# An antibody Fv against bacterial ferredoxin

Let's begin with the surface our antibody covers on bacterial ferredoxin. Two short helices expose methionine, leucine and alanine side chains, flanked by loops carrying prolines and a few polar and acidic groups.

Here is the target: MSKYKITIDKNRCVGSTLCMMEAPDIFALDEEHQARVDNPDSDDDEGILAAAHACPMNAIFIEEIATGKRIWPRA

And here is our starting antibody: VH: EVQLVESGGGLVQPGGSLRLSCAASGFTVSKDVMHWVRQAPGKGLEWVGALFPKGLLIYNSNLKSRFTISRDTSKNTVYLQMNSLRAEDTAVYYCARQVGRYYRYGRFYWGQGTLVTVSS VL: DIQMTQSPSSLSASVGDRVTITCRASESVVYLLSWYQQKPGKAPKLLIYNTDNLQSGVPSRFSGSGSGTDFTLTISSLQPEDFATYYCKQYLKPPRTFGQGTKVEIK

In silico complex, binder last:
Amino acid sequence: MSKYKITIDKNRCVGSTLCMMEAPDIFALDEEHQARVDNPDSDDDEGILAAAHACPMNAIFIEEIATGKRIWPRA
Amino acid sequence: EVQLVESGGGLVQPGGSLRLSCAASGFTVSKDVMHWVRQAPGKGLEWVGALFPKGLLIYNSNLKSRFTISRDTSKNTVYLQMNSLRAEDTAVYYCARQVGRYYRYGRFYWGQGTLVTVSS
Amino acid sequence: DIQMTQSPSSLSASVGDRVTITCRASESVVYLLSWYQQKPGKAPKLLIYNTDNLQSGVPSRFSGSGSGTDFTLTISSLQPEDFATYYCKQYLKPPRTFGQGTKVEIK
Repeated sequence: MSKYKITIDKNRCVGSTLCMMEAPDIFALDEEHQARVDNPDSDDDEGILAAAHACPMNAIFIEEIATGKRIWPRA
Repeated sequence: EVQLVESGGGLVQPGGSLRLSCAASGFTVSKDVMHWVRQAPGKGLEWVGALFPKGLLIYNSNLKSRFTISRDTSKNTVYLQMNSLRAEDTAVYYCARQVGRYYRYGRFYWGQGTLVTVSS
Repeated sequence: DIQMTQSPSSLSASVGDRVTITCRASESVVYLLSWYQQKPGKAPKLLIYNTDNLQSGVPSRFSGSGSGTDFTLTISSLQPEDFATYYCKQYLKPPRTFGQGTKVEIK
């Protein structure tokens, strides 16, 4: 059970594939060469955060489900 | 010790086909991003494409229609199938491993390469 | 495709010299730029990734800087083993593309 909600900002994503390198079981590339979340219920919290931090465009938004607090990107 | 050994290079006629192999040891090919990069004699490096752990294939757009990357996990080997070969495909072909997880995506390991010569 | 242009194409230098090589991208690559060293008959070797992060085992005389479209590799005091060809590579987005290379030769 994931403690994070993962959202991809398609306006920011340039298809770098770094998220898929960091968390290959969670992120994939869609038909438009942008990131997609394939395993939103993953409990790999470290992999989720590493992928979000690796994205050069800060396109991966992480929200803590219990509180609604945005964890990444930081404002 | 991570090792990558390319093989299958040689002389081939224009229009021909050749399959290169990249035998890996010290890691599992299906868990990392595997790349092919080529270098024409006396020239610079050109990225050919990559195969990701979950099967995503991304190619250099100039080569996409003629080259195919695949793997055989039981042999821990990555392949480059090259079709409709041209003289400009003459190069040393390298395979490379890119470690991706947990902030290690900058780590890149190369094989020693195999020479493909396309000549009449 | 993002094109990478290195300058100079070659240079001659003596042991102990400070060497600077530049790499310009045709559009911003943010900081997703790496540097490779290649000696004749050998595969390339990664030196620097993400602009300025030294790969493990690479001597501290190598450094990188820059952002966006303009990047620099610096060798603070050239050593005999540093005579090689150097390549930059962008990996912001596919296709990954290399600069044409800079050959560093002994003067």

Numbering runs sequentially along each chain. Antibody residues carry VH or VL, and all others belong to the target. Every structure here is modelled, and every effect on binding is computed from those models rather than measured.

Initially, CDR-H2 covers M20, M21 and P24, CDR-H3 reaches across E22 toward A54, and VL meets the loops around T17 and P56.

## CDR-H3 and the neighbouring VL loops

Round one pairs VH Y102G with VL R96Q and is predicted to strengthen binding. Glycine gives up the tyrosine's contact with E46 but keeps the backbone hydrogen bond to E22, which needs no side chain. Glutamine loses the arginine's bonds to S16 and T17, and VH Y103 loses its bond to H53. These losses don't explain the gain, but the variant becomes the current lead, on which we build.

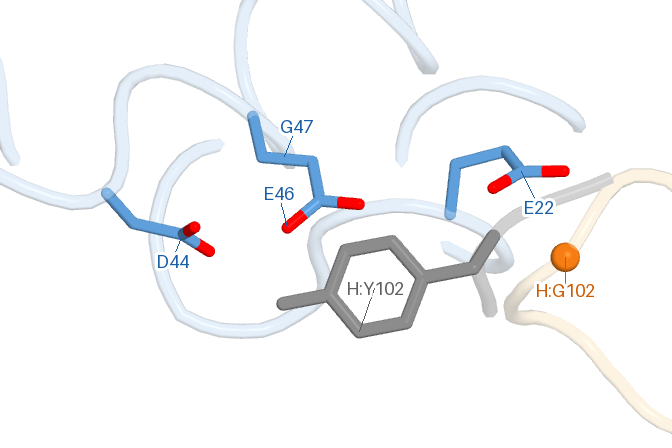
VH Y102G near E22 and E46, with the old side chain gray, the new orange and target residues blue. Only one of the repeated predictions is pictured each time, with dashes for its possible hydrogen bonds; the text goes by what most predictions agree on, which may be fewer bonds.

Next, VH R101P and VH Y103R are expected to hurt badly. In the lead, VH R101 bonds to the backbone of M21 and E22 and pairs with D44, while VH Y103 rests on A50 and H53. The variant cannot be placed reliably. Proline lacks a backbone NH and may distort the loop.

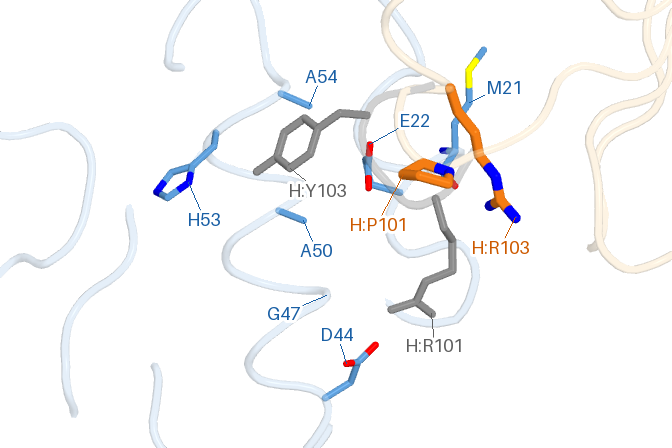
VH R101P and VH Y103R, overlaid on the lead's pose near E22, D44 and H53.

VH G100V with VH Y105F also sharply weakens predicted binding. Valine reaches P24, where glycine only grazed M21 and E22. Phenylalanine keeps L18 but trades E22 and A54 for M21. VH G102 also loses its bond to E22, suggesting a displaced loop.

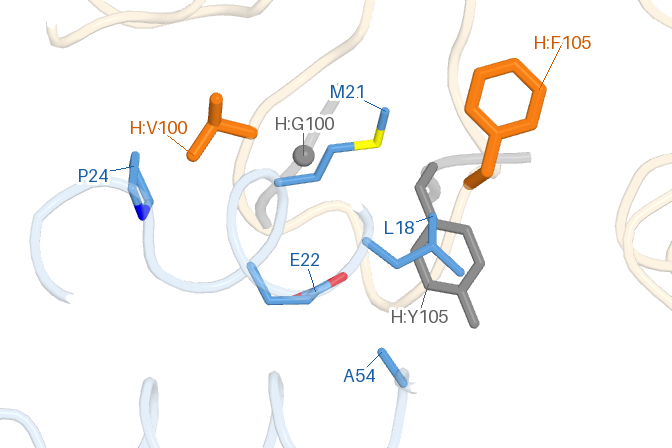
VH G100V and VH Y105F among L18, M21, E22 and P24.

Round four, VH Y103K with VH Y105L, brings another large predicted loss. The two tyrosines covered L18, E22, A50, H53 and A54, and no dependable pose emerges without them. Broad rings may suit these helices better than aliphatic chains.

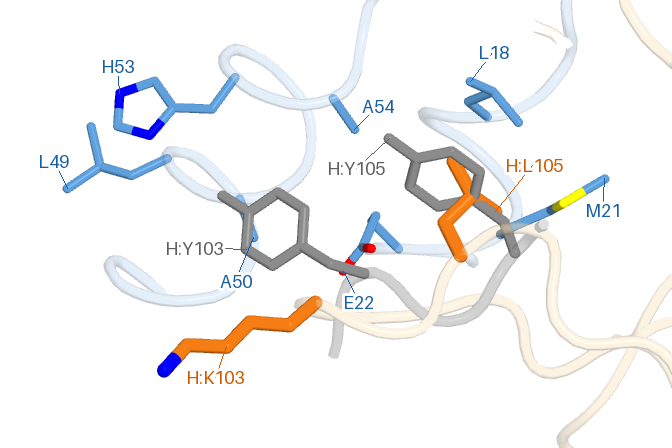
VH Y103K and VH Y105L, overlaid on the lead's pose near L18, A50 and H53.

Combining VH R101P with VL L32F is predicted to weaken binding greatly. The arginine bonded to the target backbone and D44, and the leucine lay against L18 and P56. The new arrangement is uncertain. Proline is again a suspect, though it is never tried alone.

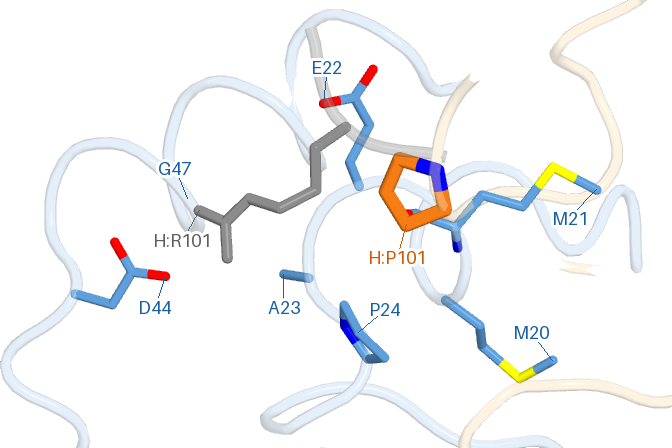
VH R101P, overlaid on the lead's pose near M21, E22 and D44.

In CDR-L1, VL V30H and VL Y31M are expected to hurt severely. The original residues only skim the edge around P56, and the variant has no trustworthy placement, so the contacts offer no explanation. The round-one design remains the current lead.

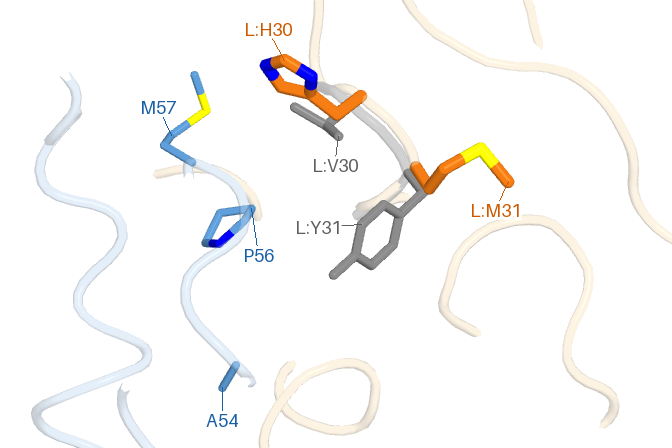
VL V30H and VL Y31M, overlaid on the lead's pose near A54, P56 and M57.

## Around T17, M21 and E22

Round seven introduces VH G100A and VL P94Y, and predicted binding strengthens greatly. Where glycine made glancing contact, alanine settles against M21 and forms a backbone hydrogen bond with E22. Tyrosine keeps the proline's packing against T17 and adds a hydrogen bond to it. Either mutation could drive the gain, which comes despite VH R101 losing its salt bridge to D44. We keep both.

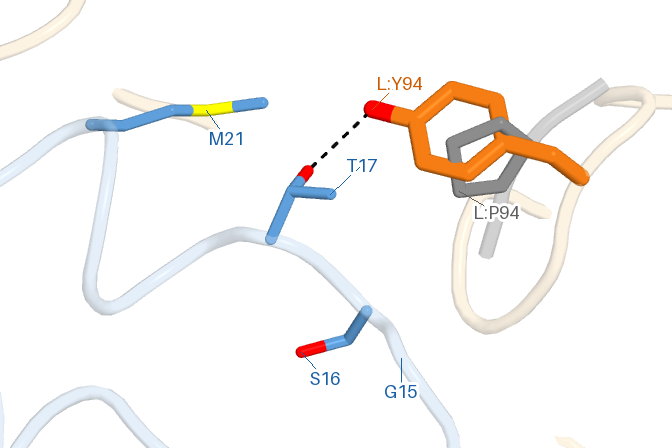
VL P94Y beside S16, T17 and M21.

VH P53V, VH L56E and VH Y105H together are expected to help further. Valine meets P24, which proline no longer touched steadily. Glutamate keeps M20 but releases L29, which VH I58 picks up. Where tyrosine now touched just L18, histidine adds M21 and E22, its compact polar ring hydrogen-bonding to the latter. All three enter the current lead, sharing the credit.

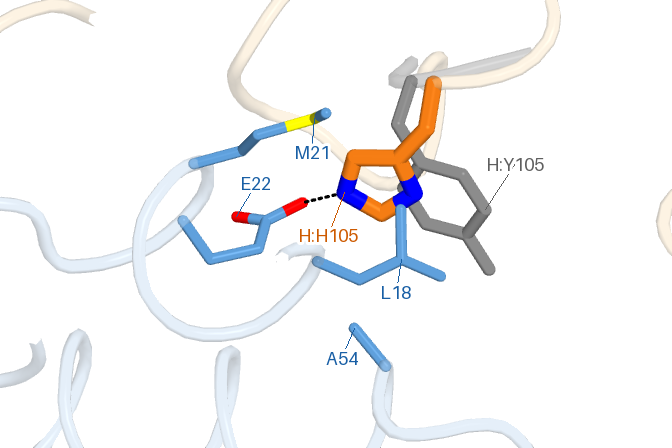
VH Y105H among L18, M21, E22 and A54.

Now take VH A100G with VL Y94L: binding is predicted to weaken. Glycine loses the packing against M21, while leucine scarcely reaches T17 and has no hydroxyl to bond with it. This supports our reading of round seven, still without separating the two positions.

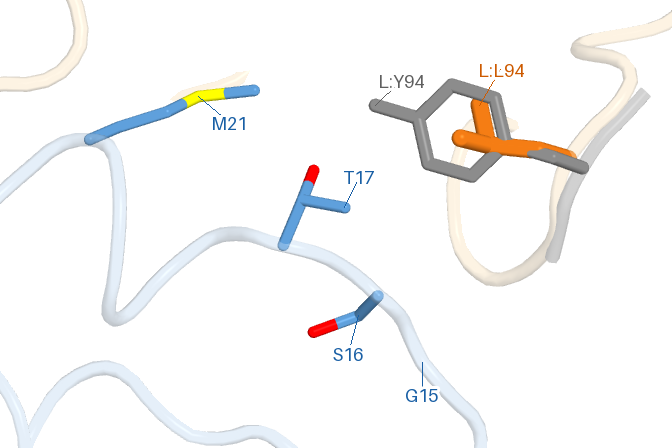
VL Y94L beside S16, T17 and M21.

## The V14 and P56 patch

Round ten, VL L32N with VL L92T, is expected to hurt. Both leucines pressed on P56, one also on L18 and the other on V14. Their polar replacements merely brush these residues, suggesting that this greasy patch prefers hydrophobic cover.

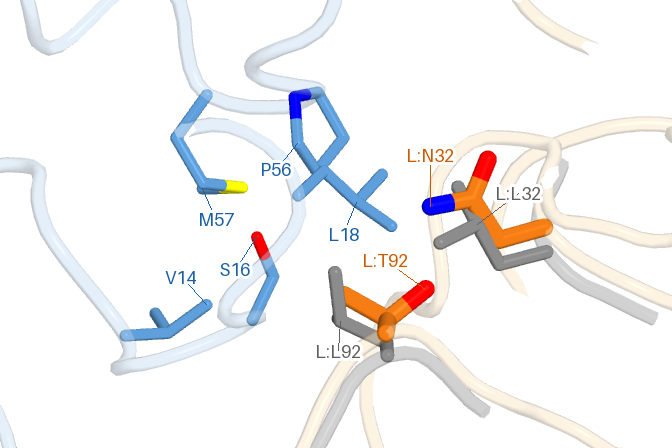
VL L32N and VL L92T facing V14, L18 and P56.

Predicted binding also falls with VH G102D and VL K93L. Leucine touches V14 just as lysine did, but aspartate loses the glycine's backbone bond to E22, and VH Y103 comes away from A50 and H53. The loop may need glycine's flexibility, or an acid may be unwelcome beside E22.

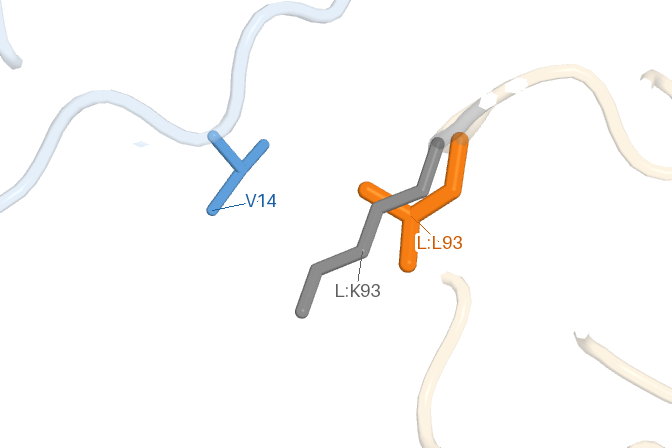
VL K93L next to V14.

## CDR-H2 and the surface from T17 to L29

VH F52I, VH K54R and VL Y94R are predicted to weaken binding substantially. Phenylalanine spanned T17, M20 and M21, whereas isoleucine retains only M20. VH R54 moves the salt bridge from D25 to D38, and VL R94 exchanges T17 for a bond to the G15 backbone. Uncovering T17 plausibly contributes.

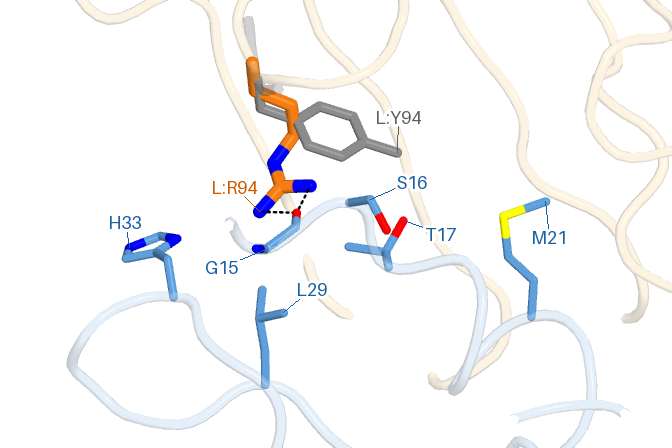
VL Y94R near G15, T17 and M21.

With VH K54E and VL V30Y, we again expect much weaker binding, and the pose is unresolved. The valine hardly touched the target, but the lysine lay on P24 and paired with D25. Glutamate there would probably repel that acid.

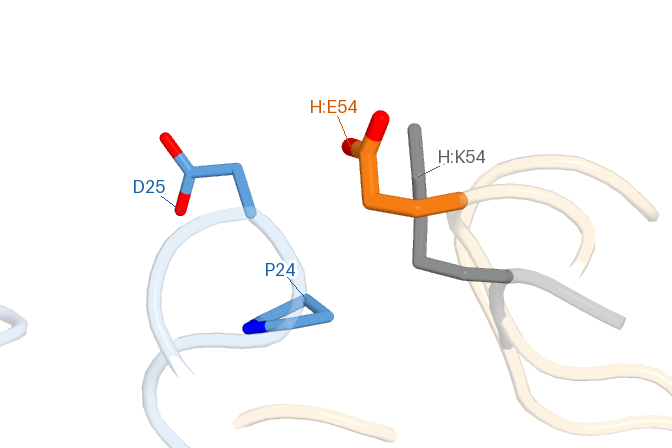
VH K54E, overlaid on the lead's pose beside P24 and D25.

Round fourteen combines VH F52Y, VH E56V and VH I58L, and is expected to hurt. All three positions keep their packing, and leucine adds H33. The new tyrosine bonds to T17 while VL Y94 loses that bond, so the two hydroxyls may be competing.

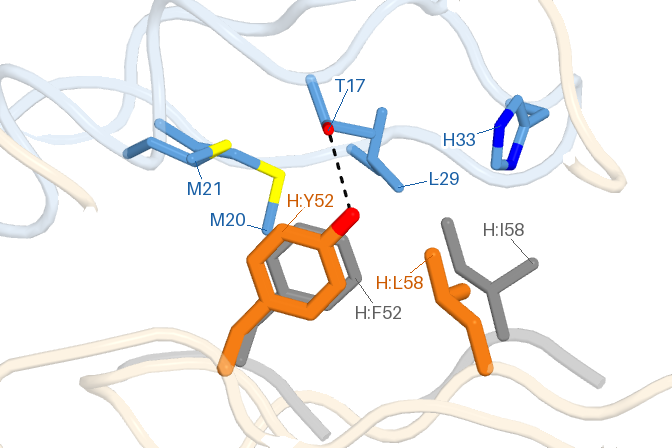
VH F52Y and VH I58L near T17, M20, L29 and H33.

## The helix at H53 and the loops facing VL

VH V53L, VH Y103D and VL Y94R lower predicted affinity. Leucine keeps P24, and arginine stays against T17 but bonds to the G15 backbone instead. Aspartate holds none of the contacts VH Y103 made with E22, A50, H53 and A54, probably being too short and polar for this surface.

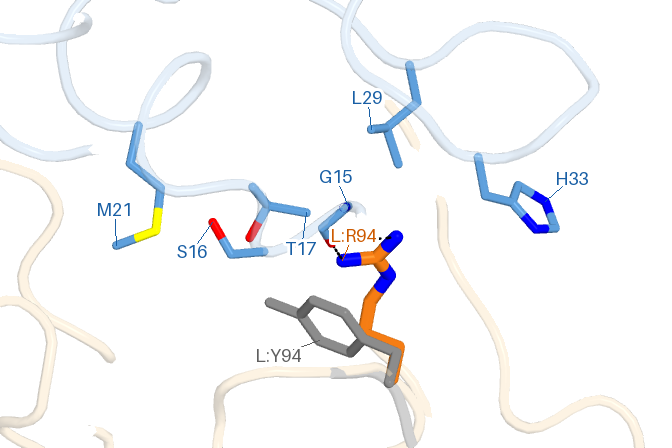
VL Y94R among G15, S16 and T17.

VH Y103S with VL L92H is likewise predicted to weaken binding. Serine preserves the backbone bond to E22 but leaves A50, H53 and A54 uncovered. Histidine keeps P56 and trades V14 for M57 and hydrogen bonds to S16. The new contacts apparently fail to repay the lost packing.

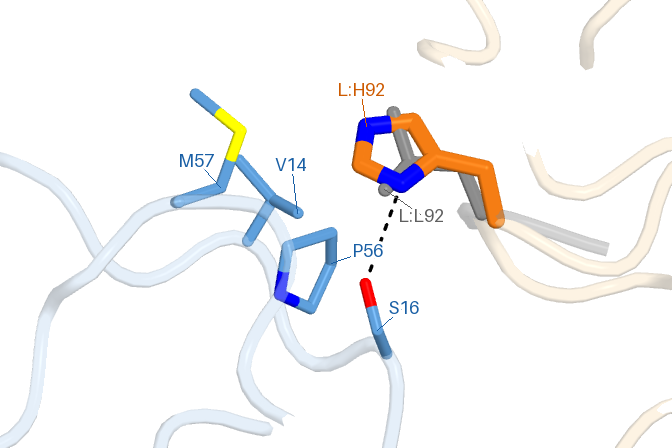
VL L92H beside V14, S16, P56 and M57.

## The whole interface

The best design is the one from round eight, predicted to bind far more strongly than the start. It carries VH P53V, VH L56E, VH G100A, VH Y102G, VH Y105H, VL P94Y and VL R96Q.

Here is its sequence: VH: EVQLVESGGGLVQPGGSLRLSCAASGFTVSKDVMHWVRQAPGKGLEWVGALFVKGELIYNSNLKSRFTISRDTSKNTVYLQMNSLRAEDTAVYYCARQVARGYRHGRFYWGQGTLVTVSS VL: DIQMTQSPSSLSASVGDRVTITCRASESVVYLLSWYQQKPGKAPKLLIYNTDNLQSGVPSRFSGSGSGTDFTLTISSLQPEDFATYYCKQYLKYPQTFGQGTKVEIK

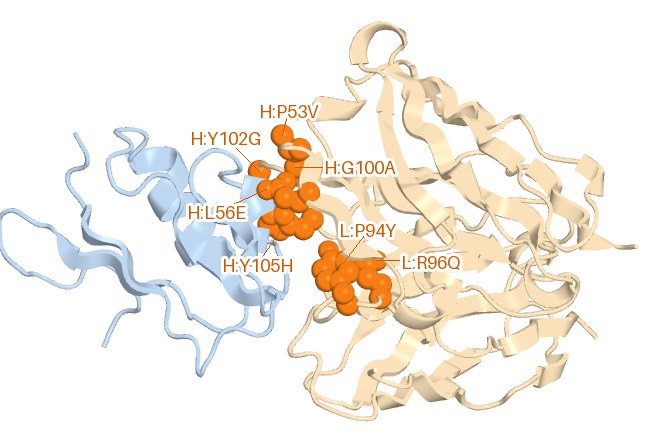
The final complex, with ferredoxin pale blue, the antibody pale orange and mutated side chains as orange spheres.

So what does this target want? The predictions favor rings over the helices: VH F52 on M20 and M21, VH Y103 on A50, H53 and A54, and VH H105 on L18, with a hydrogen bond to E22. Within CDR-H3, they favor small residues, with VH A100 against M21 and VH G102 offering its backbone to E22. Around that centre, they favor VL Y94 bonding to T17, hydrophobic VL L32 and VL L92 over P56, and positive VH K54 beside D25.

Because the mutations came in groups, each preference is an inference. With that caution, the predictions argue against proline at VH 101, acids at VH 54, VH 102 or VH 103, and giving up aromatic or leucine packing for extra polar contacts.